The surface this nanobody covers on its target, a STAS/SEC14 domain-containing protein, is built mostly from beta strands, with a little helix and a few loop residues alongside. It mixes acidic and basic side chains with nonpolar isoleucines. All structures and binding changes described here are a computational model's predictions, and none has been observed experimentally.

Target sequence: MNNENPRIEWSQISGKECLRFIFGERLTVKEAEVAISEWRKAFQSRIDKSIILIWDCNKMKGYDSDARVKWTEALKEMKSQIDSIWLISESQIIRMGASVMGFFTSLEIKAISSEAEIAV

Starting binder: QVQLVESGGGLVQAGGSLRLSCAASRRISRKDTIAWFRQAPGKEREFVAKILWGIALTTYGDSVKGRFTISRDNAEYLVYLQMDSLKPEDTAVYYCAADIGGSTSNDPEDYDYWGQGTQVTVSS

Predicted starting complex, target first:
Amino acid sequence: MNNENPRIEWSQISGKECLRFIFGERLTVKEAEVAISEWRKAFQSRIDKSIILIWDCNKMKGYDSDARVKWTEALKEMKSQIDSIWLISESQIIRMGASVMGFFTSLEIKAISSEAEIAV
Amino acid sequence: QVQLVESGGGLVQAGGSLRLSCAASRRISRKDTIAWFRQAPGKEREFVAKILWGIALTTYGDSVKGRFTISRDNAEYLVYLQMDSLKPEDTAVYYCAADIGGSTSNDPEDYDYWGQGTQVTVSS
């Protein structure tokens, strides 16, 4: 699967399963729809497990408004299977945006500057 | 400059196990990633596994998931690849590589330093 944005892969920390999203510079609504479909399939393959989400946004500079809306809806849809959410960005602006999304979804999105700061 | 030295390669029967080691000449930082790649004759380098040093976040290539385990010795700056249930198609030169300050890439072109490789041969 070439040139996907985000690239989605499974990872592990201390035996816990993580679904890692590596975002490019801009998330379009079409890319979000494809990614959400893959995310849903990944969660369905682990239906009885709680999964850590890792969103690597270090390359991210923006996103379509409709992409954000669909992403927020996907979060609410899959909330019961989410263990924790980590957003990685050196940009304080991107990290502040995560706090707003967390507020509207009633989910804690832990925004940090490096994935090495993840604590489980 | 980082030097990486692989060891532990050899000849093994199908279904067997082998453990590769990679020694780094200097301290590996919390934000660095160490990976194993492999190259079979006539093929491009294939991502095998990687570990983000500080938190031991691990990722595996699809062809080895469930059979191979990457791990590290934090104090000695060693990385291991435990290879179980080996198949003839695992035959390749295995390379240790370092992505300084990176954590996300499975592309060999994004890795800054490489070892010389160690041969693994799996006979049927």
């Amino acid at each position: 699967m070439n040139n996907e944005n985000p690239r989605i892969e499974w990872s592990q920390i201390s035996g816990k399963e993580c679904l890692r999203f590596i975002f490019g510079e801009r998330l379009t609504v079409k890319e979000a729809e494809v990614a959400i479909s893959e995310w849903r399939k990944a969660f369905q393959s682990r239906i009885d497990k709680s999964i850590i989400l890792i969103w690597d946004c270090n390359k991210m500079k923006g996103y379509d408004s409709d992409a954000r809306v669909k992403w927020t809806e996907a979060l609410k849809e899959m909330k019961s299977q989410i263990d924790s959410i980590w957003l990685i960005s050196e940009s304080q602006i991107i990290r502040m945006g995560a706090s707003v999304m967390g507020f509207f979804t009633s989910l804690e999105i832990k925004a940090i500057s490096s994935e090495a700061e993840i604590a489980v | 400059q980082v030097q990486l030295v692989e060891s532990g390669g050899g000849l093994v029967q199908a279904g067997g196990s082998l453990r590769l080691s990679c020694a780094a000449s200097r301290r590996i930082s919390r934000k660095d990633t160490i990976a194993w790649f492999r190259q079979a004759p006539g093929k491009e380098r294939e991502f095998v596994a990687k570990i983000l040093w500080g938190i031991a976040l691990t990722t595996y290539g699809d062809s080895v998931k469930g059979r191979f385990t990457i791990s590290r010795d934090n104090a000695e700056y060693l990385v291991y690849l435990q290879m179980d249930s080996l198949k003839p198609e695992d035959t390749a030169v295995y390379y240790c590589a370092a992505d300084i300050g990176g954590s996300t890439s499975n592309d060999p072109e994004d890795y800054d330093y490489w070892g010389q490789g160690t041969q693994v041969t799996v006979s049927s």

Residues are numbered sequentially along each chain, not by an antibody scheme. All three of the binder's recognition loops reach the target: CDR1 through R30, CDR2 through residues from K50 to T59, and CDR3 chiefly through S103, T104 and N106. Each step makes two substitutions in the best design so far, called the reference, so its outcome belongs to the pair.

Changing L to Y at position 52 and S to D at position 105 greatly weakens predicted binding. In the reference, L52 rests against the target's E115 and S105 grazes its R7. The variant cannot be placed reliably, so crowding by the larger tyrosine is only a possible explanation.

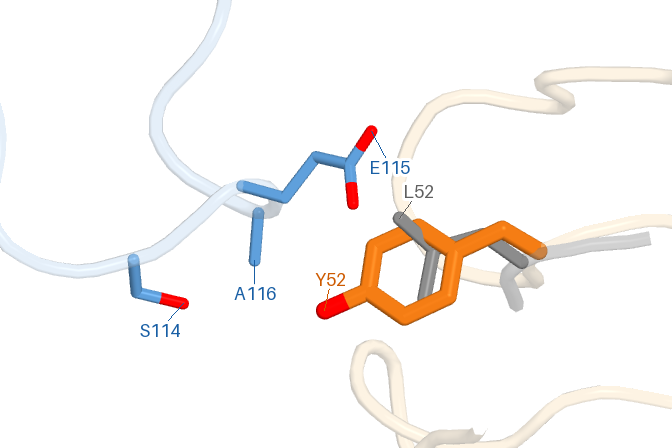
L to Y at position 52 beside target S114, E115 and A116, with the old side chain gray, the new one orange and target residues blue. Throughout, dashed lines are the polar contacts of just the one model drawn; only those that persist from model to model count as bonds in the text.

The variant with T to R at position 58 and S to T at position 103 is expected to be far less able to bind. T58 had a backbone hydrogen bond with target Q12, while S103 bonded to target R20 and E115. No dependable complex emerges, perhaps because the added bulk disturbs these close approaches.

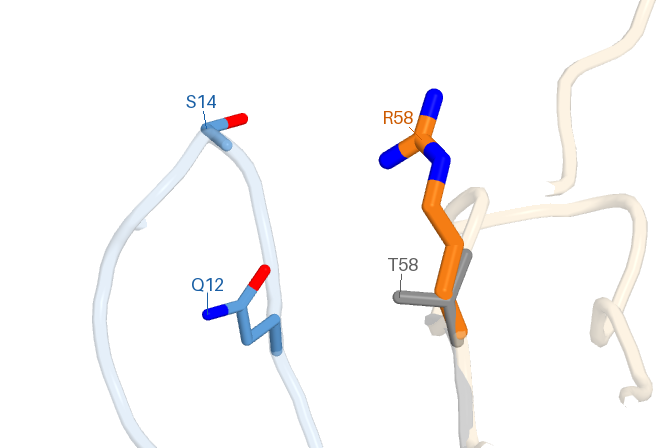
T to R at position 58, overlaid on the reference pose, near target Q12 and S14.

With L to N at position 52 and N to H at position 106 introduced, computed affinity falls sharply. The pair replaces the leucine lying against target E115 and the amide that hydrogen-bonds to target E9. The new binding geometry is uncertain, and either replacement could be responsible.

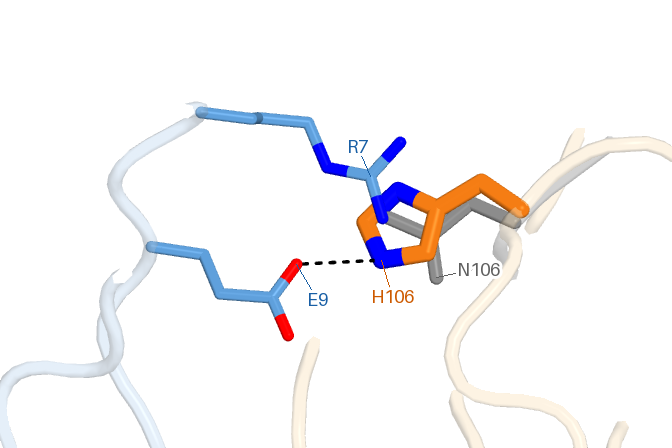
N to H at position 106, with target R7 and E9.

The binder is altered by R to I at position 30 and I to D at position 55. Its modelled grip loosens greatly, leaving no clear docking position. Both original residues met target A116, R30 by a hydrogen bond to its backbone and I55 by packing. Aspartate plausibly suits this spot poorly, since burying a charge against nonpolar atoms is costly.

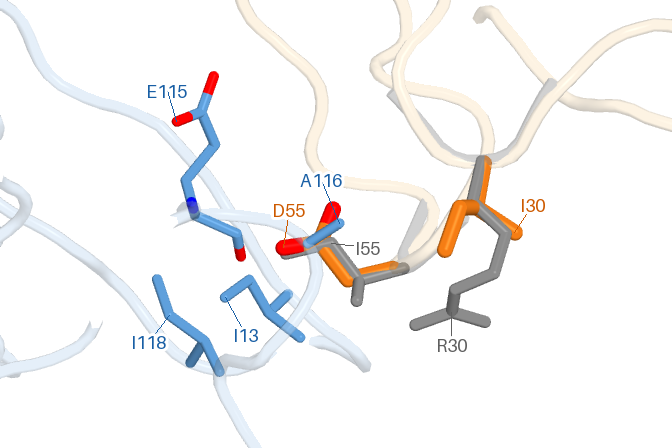
R to I at position 30 and I to D at position 55, overlaid on the reference pose, with target I13, E115, A116 and I118.

Substituting R to M at position 30 and S to Y at position 105 improves predicted binding. Where serine only brushed target R7, tyrosine lies against target R7, E9 and I22. An aromatic ring can cover both a nonpolar residue and the carbon stems of charged ones, which may explain the gain, although M30 could contribute despite giving up the bond to target A116.

Nearby, the binder's hydrogen bonds rearrange: S103 trades target R20 and E115 for D56, T104 gains a backbone bond to target R20, and T59 loses its bond to target S11. This variant becomes the reference, carrying M30 and Y105 forward.

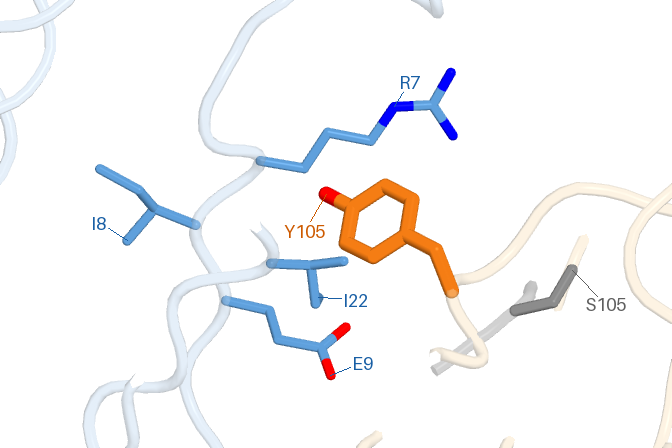
S to Y at position 105, with target R7, I8, E9 and I22.

A variant carrying I to L at position 55 and Y to R at position 105 is predicted to bind much less well, and its placement is unresolved. I55 had nestled against target I13, A116 and I118, where leucine's different branching may fit less well. Arginine also replaces the ring with a positive charge that target R7 could repel.

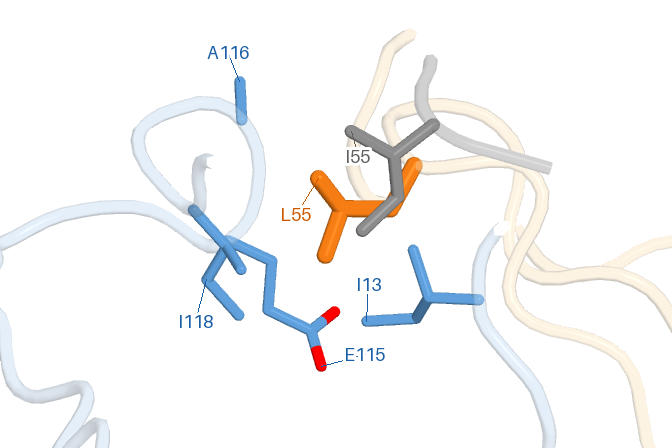
I to L at position 55, with target I13, E115, A116 and I118.

After T to K at position 104 and N to Y at position 106, modelled affinity drops steeply. The original small residues hydrogen-bonded to target R20 and E9, respectively. There is no trustworthy structure to inspect, but lysine near an arginine and a bulky ring in place of an amide are both plausible liabilities.

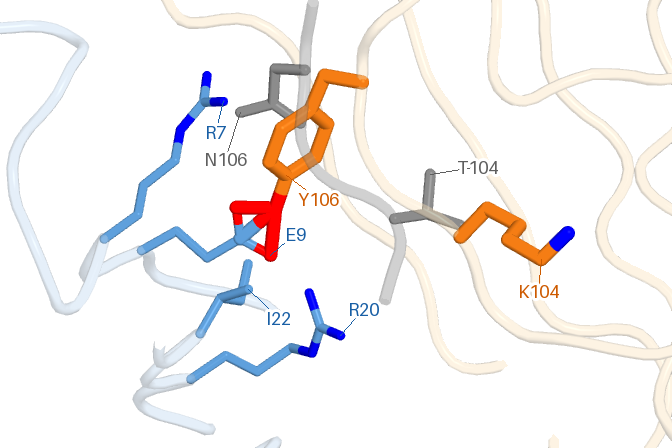
T to K at position 104 and N to Y at position 106, with target R7, E9, R20 and I22.

The binder next receives L to G at position 57 and D to N at position 107. Its computed hold becomes far weaker, with no settled orientation. Glycine removes a side chain that touched target S11, Q12, I13, I54 and E115, while asparagine removes the charge behind a salt bridge to target R7.

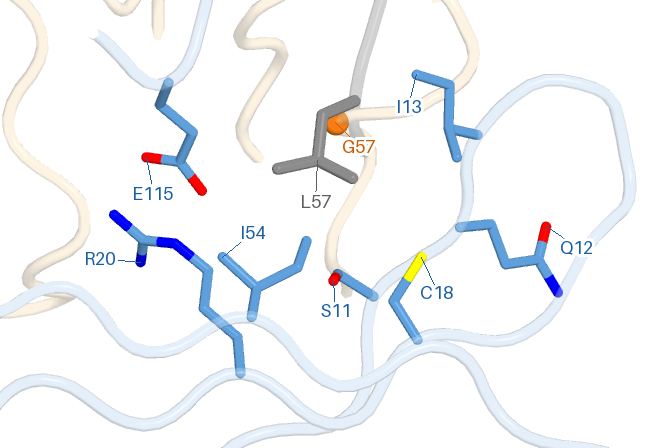
L to G at position 57, overlaid on the reference pose, with target residues including S11, Q12, I13, I54 and E115.

Changing T to L at position 58 and S to G at position 103 strongly reduces predicted binding. L58 keeps the backbone bond to target Q12 and adds packing there, but G103 has no hydroxyl to offer target D56. The binder's L57 and Y105 also lose contact with target Q12 and E9, respectively, so the losses seem to outweigh the new packing.

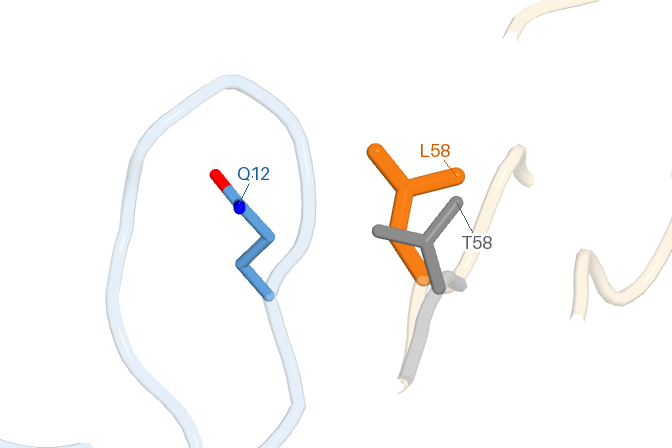
T to L at position 58, beside target Q12.

The variant with L to M at position 57 and D to A at position 107 is expected to be better able to bind. Flexible, unbranched methionine keeps target S11 and I13 and reaches R20, while letting go of Q12, I54 and E115. A107 makes no lasting contact.

The contacts alone do not explain the gain, but the salt bridge to target R7 appears dispensable here. That points toward glycine as the likelier problem in the earlier pair at these positions. M57 and A107 join the reference.

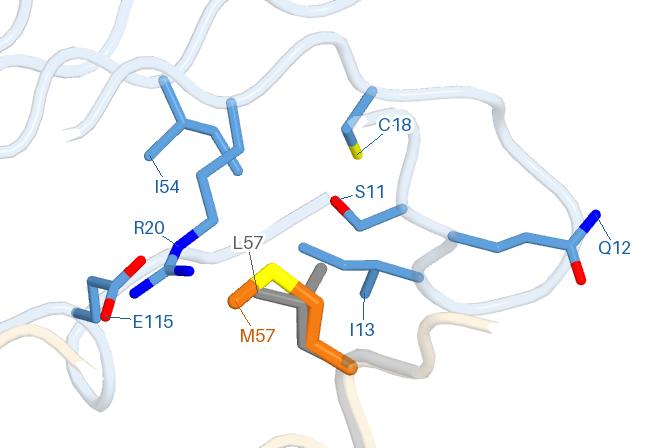
L to M at position 57, with target residues including S11, I13, R20 and I54.

With L to Y at position 52 and T to S at position 58, predicted affinity falls a long way, and the complex cannot be modelled with confidence. Serine could in principle keep the backbone bond to target Q12. Suspicion therefore leans toward losing leucine's fit against target E115, as in the earlier pairs that changed position 52.

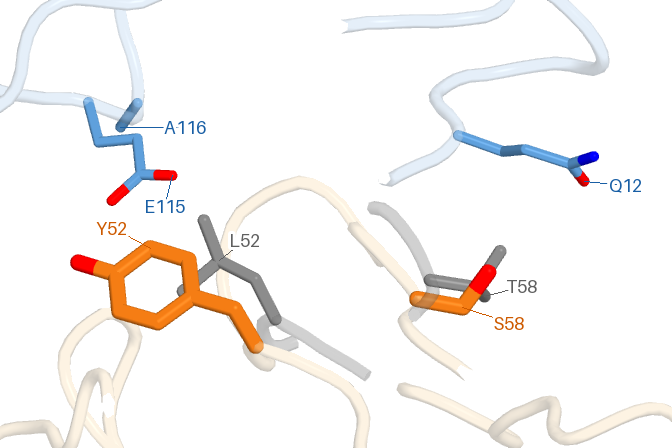
L to Y at position 52 and T to S at position 58, with target Q12, E115 and A116.

The reference is altered by T to V at position 104 and Y to H at position 105. Its modelled grip slackens severely. Yet V104 retains the backbone bond to target R20, and H105 still meets target R7, E9 and I22, even adding a hydrogen bond to E9. These contacts leave the loss unexplained, a reminder that an extra bond guarantees nothing.

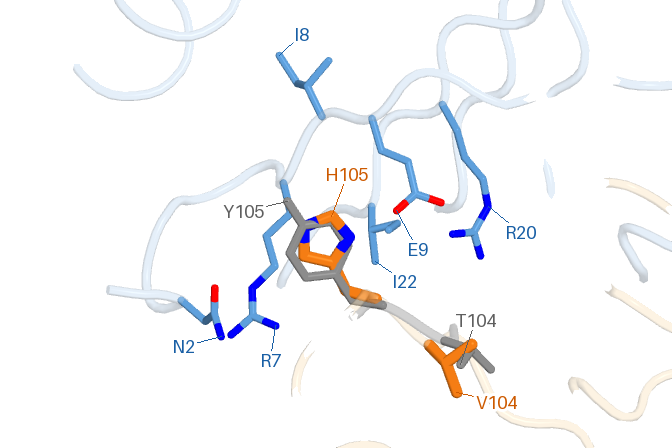
T to V at position 104 and Y to H at position 105, with target residues including R7, E9, R20 and I22.

Substituting T to Y at position 104 and Y to S at position 105 greatly weakens computed binding. Y104 leans on target R20 in place of the backbone bond, S105 makes no persistent contact, and S103 loses its bond to target D56. A ring one position earlier apparently cannot stand in for Y105.

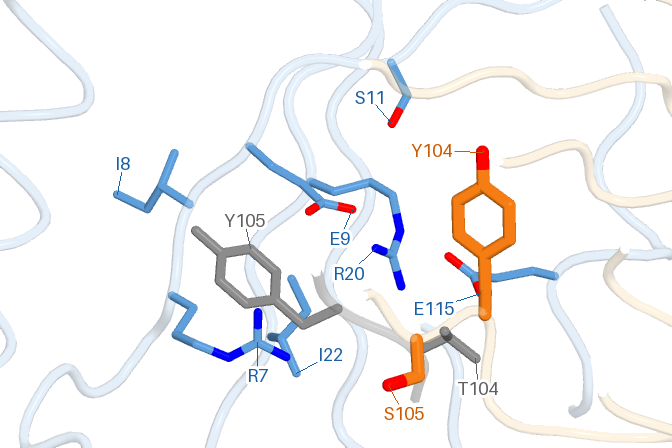
T to Y at position 104 and Y to S at position 105, with target residues including R7, E9, R20 and I22.

The combination of S to A at position 103 and Y to L at position 105 is predicted to leave the binder far less able to bind. Alanine cannot make serine's hydrogen bond to target D56, and leucine keeps target I22 but misses R7 and E9. Purely nonpolar side chains seem a poor match for this mixed patch.

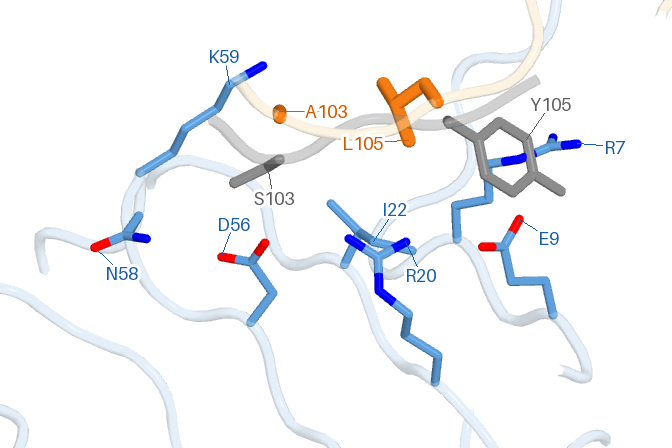
S to A at position 103 and Y to L at position 105, with target residues including R7, E9, I22 and D56.

With M to L at position 57 and Y to S at position 105, both reversions, expected affinity drops heavily. L57 regains target I54 and E115 but leaves R20, while S105 merely skims target R7. The binder's S103 and T104 return to their starting hydrogen bonds, suggesting that residue 105 influences how its neighbours sit.

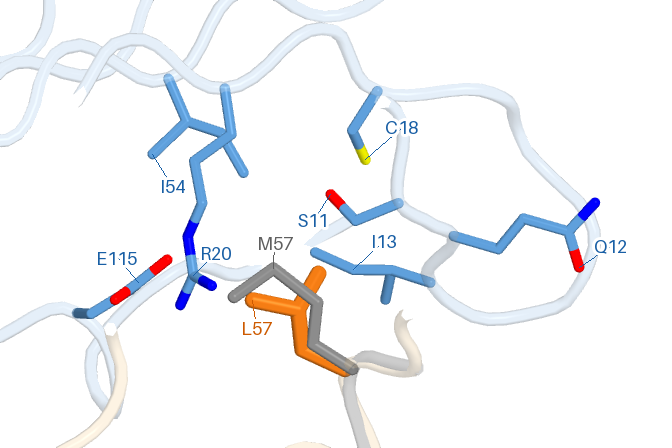
M to L at position 57, with target residues including S11, I13, R20, I54 and E115.

The binder takes G to D at position 102 and T to Y at position 104. Its predicted hold loosens, though less drastically than in the preceding step. Glycine lightly touched target D56 and E115, whereas D102 hydrogen-bonds to target S114. That gain may be outweighed as Y104 swaps the backbone bond to target R20 for packing, S103 loses target D56, and Y105 exchanges target R7 for K59.

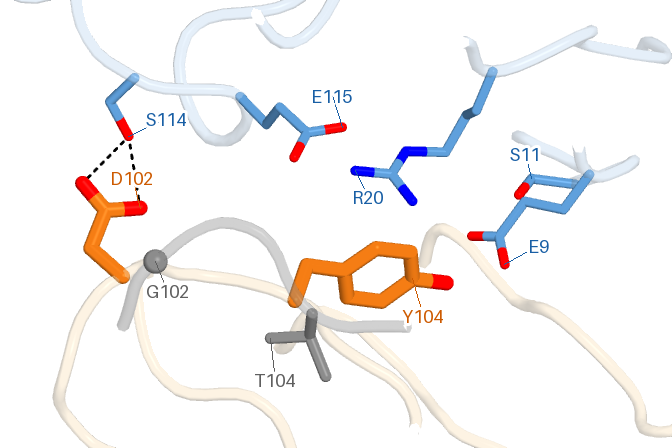
G to D at position 102 and T to Y at position 104, with target E9, S11, R20, S114 and E115.

The best design overall carries R to M at position 30, L to M at position 57, S to Y at position 105 and D to A at position 107. It has a confidently modelled interface and is predicted to bind far better than the starting binder.

Final binder: QVQLVESGGGLVQAGGSLRLSCAASRRISMKDTIAWFRQAPGKEREFVAKILWGIAMTTYGDSVKGRFTISRDNAEYLVYLQMDSLKPEDTAVYYCAADIGGSTYNAPEDYDYWGQGTQVTVSS

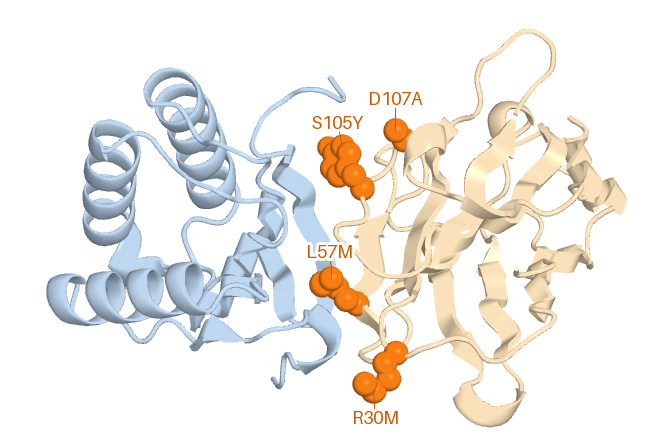
The whole final complex, with the target pale blue, the binder pale orange and side chains that differ from the start as orange spheres.

Against this target, the predictions favor a CDR3 with tyrosine at position 105 spanning target R7, E9 and I22. Around it they favor small polar residues that form hydrogen bonds: S103 to target D56, T104 through a backbone bond to target R20, and N106 to target E9.

Elsewhere they favor nonpolar packing, with M30 on target A116, L52 on target E115, I55 among target I13, A116 and I118, and M57 across target S11, I13 and R20. The binder's T58 adds backbone pairing with target Q12, and its K50, never varied, forms a salt bridge with target E9. Position 107 need not be charged.

Because substitutions came in pairs, individual preferences remain inferences. Still, the predictions argue against replacing L52, I55, T58 or N106, stripping the side chain from position 57, altering S103 or T104, and giving up the tyrosine at position 105, even for a residue that offers a new hydrogen bond.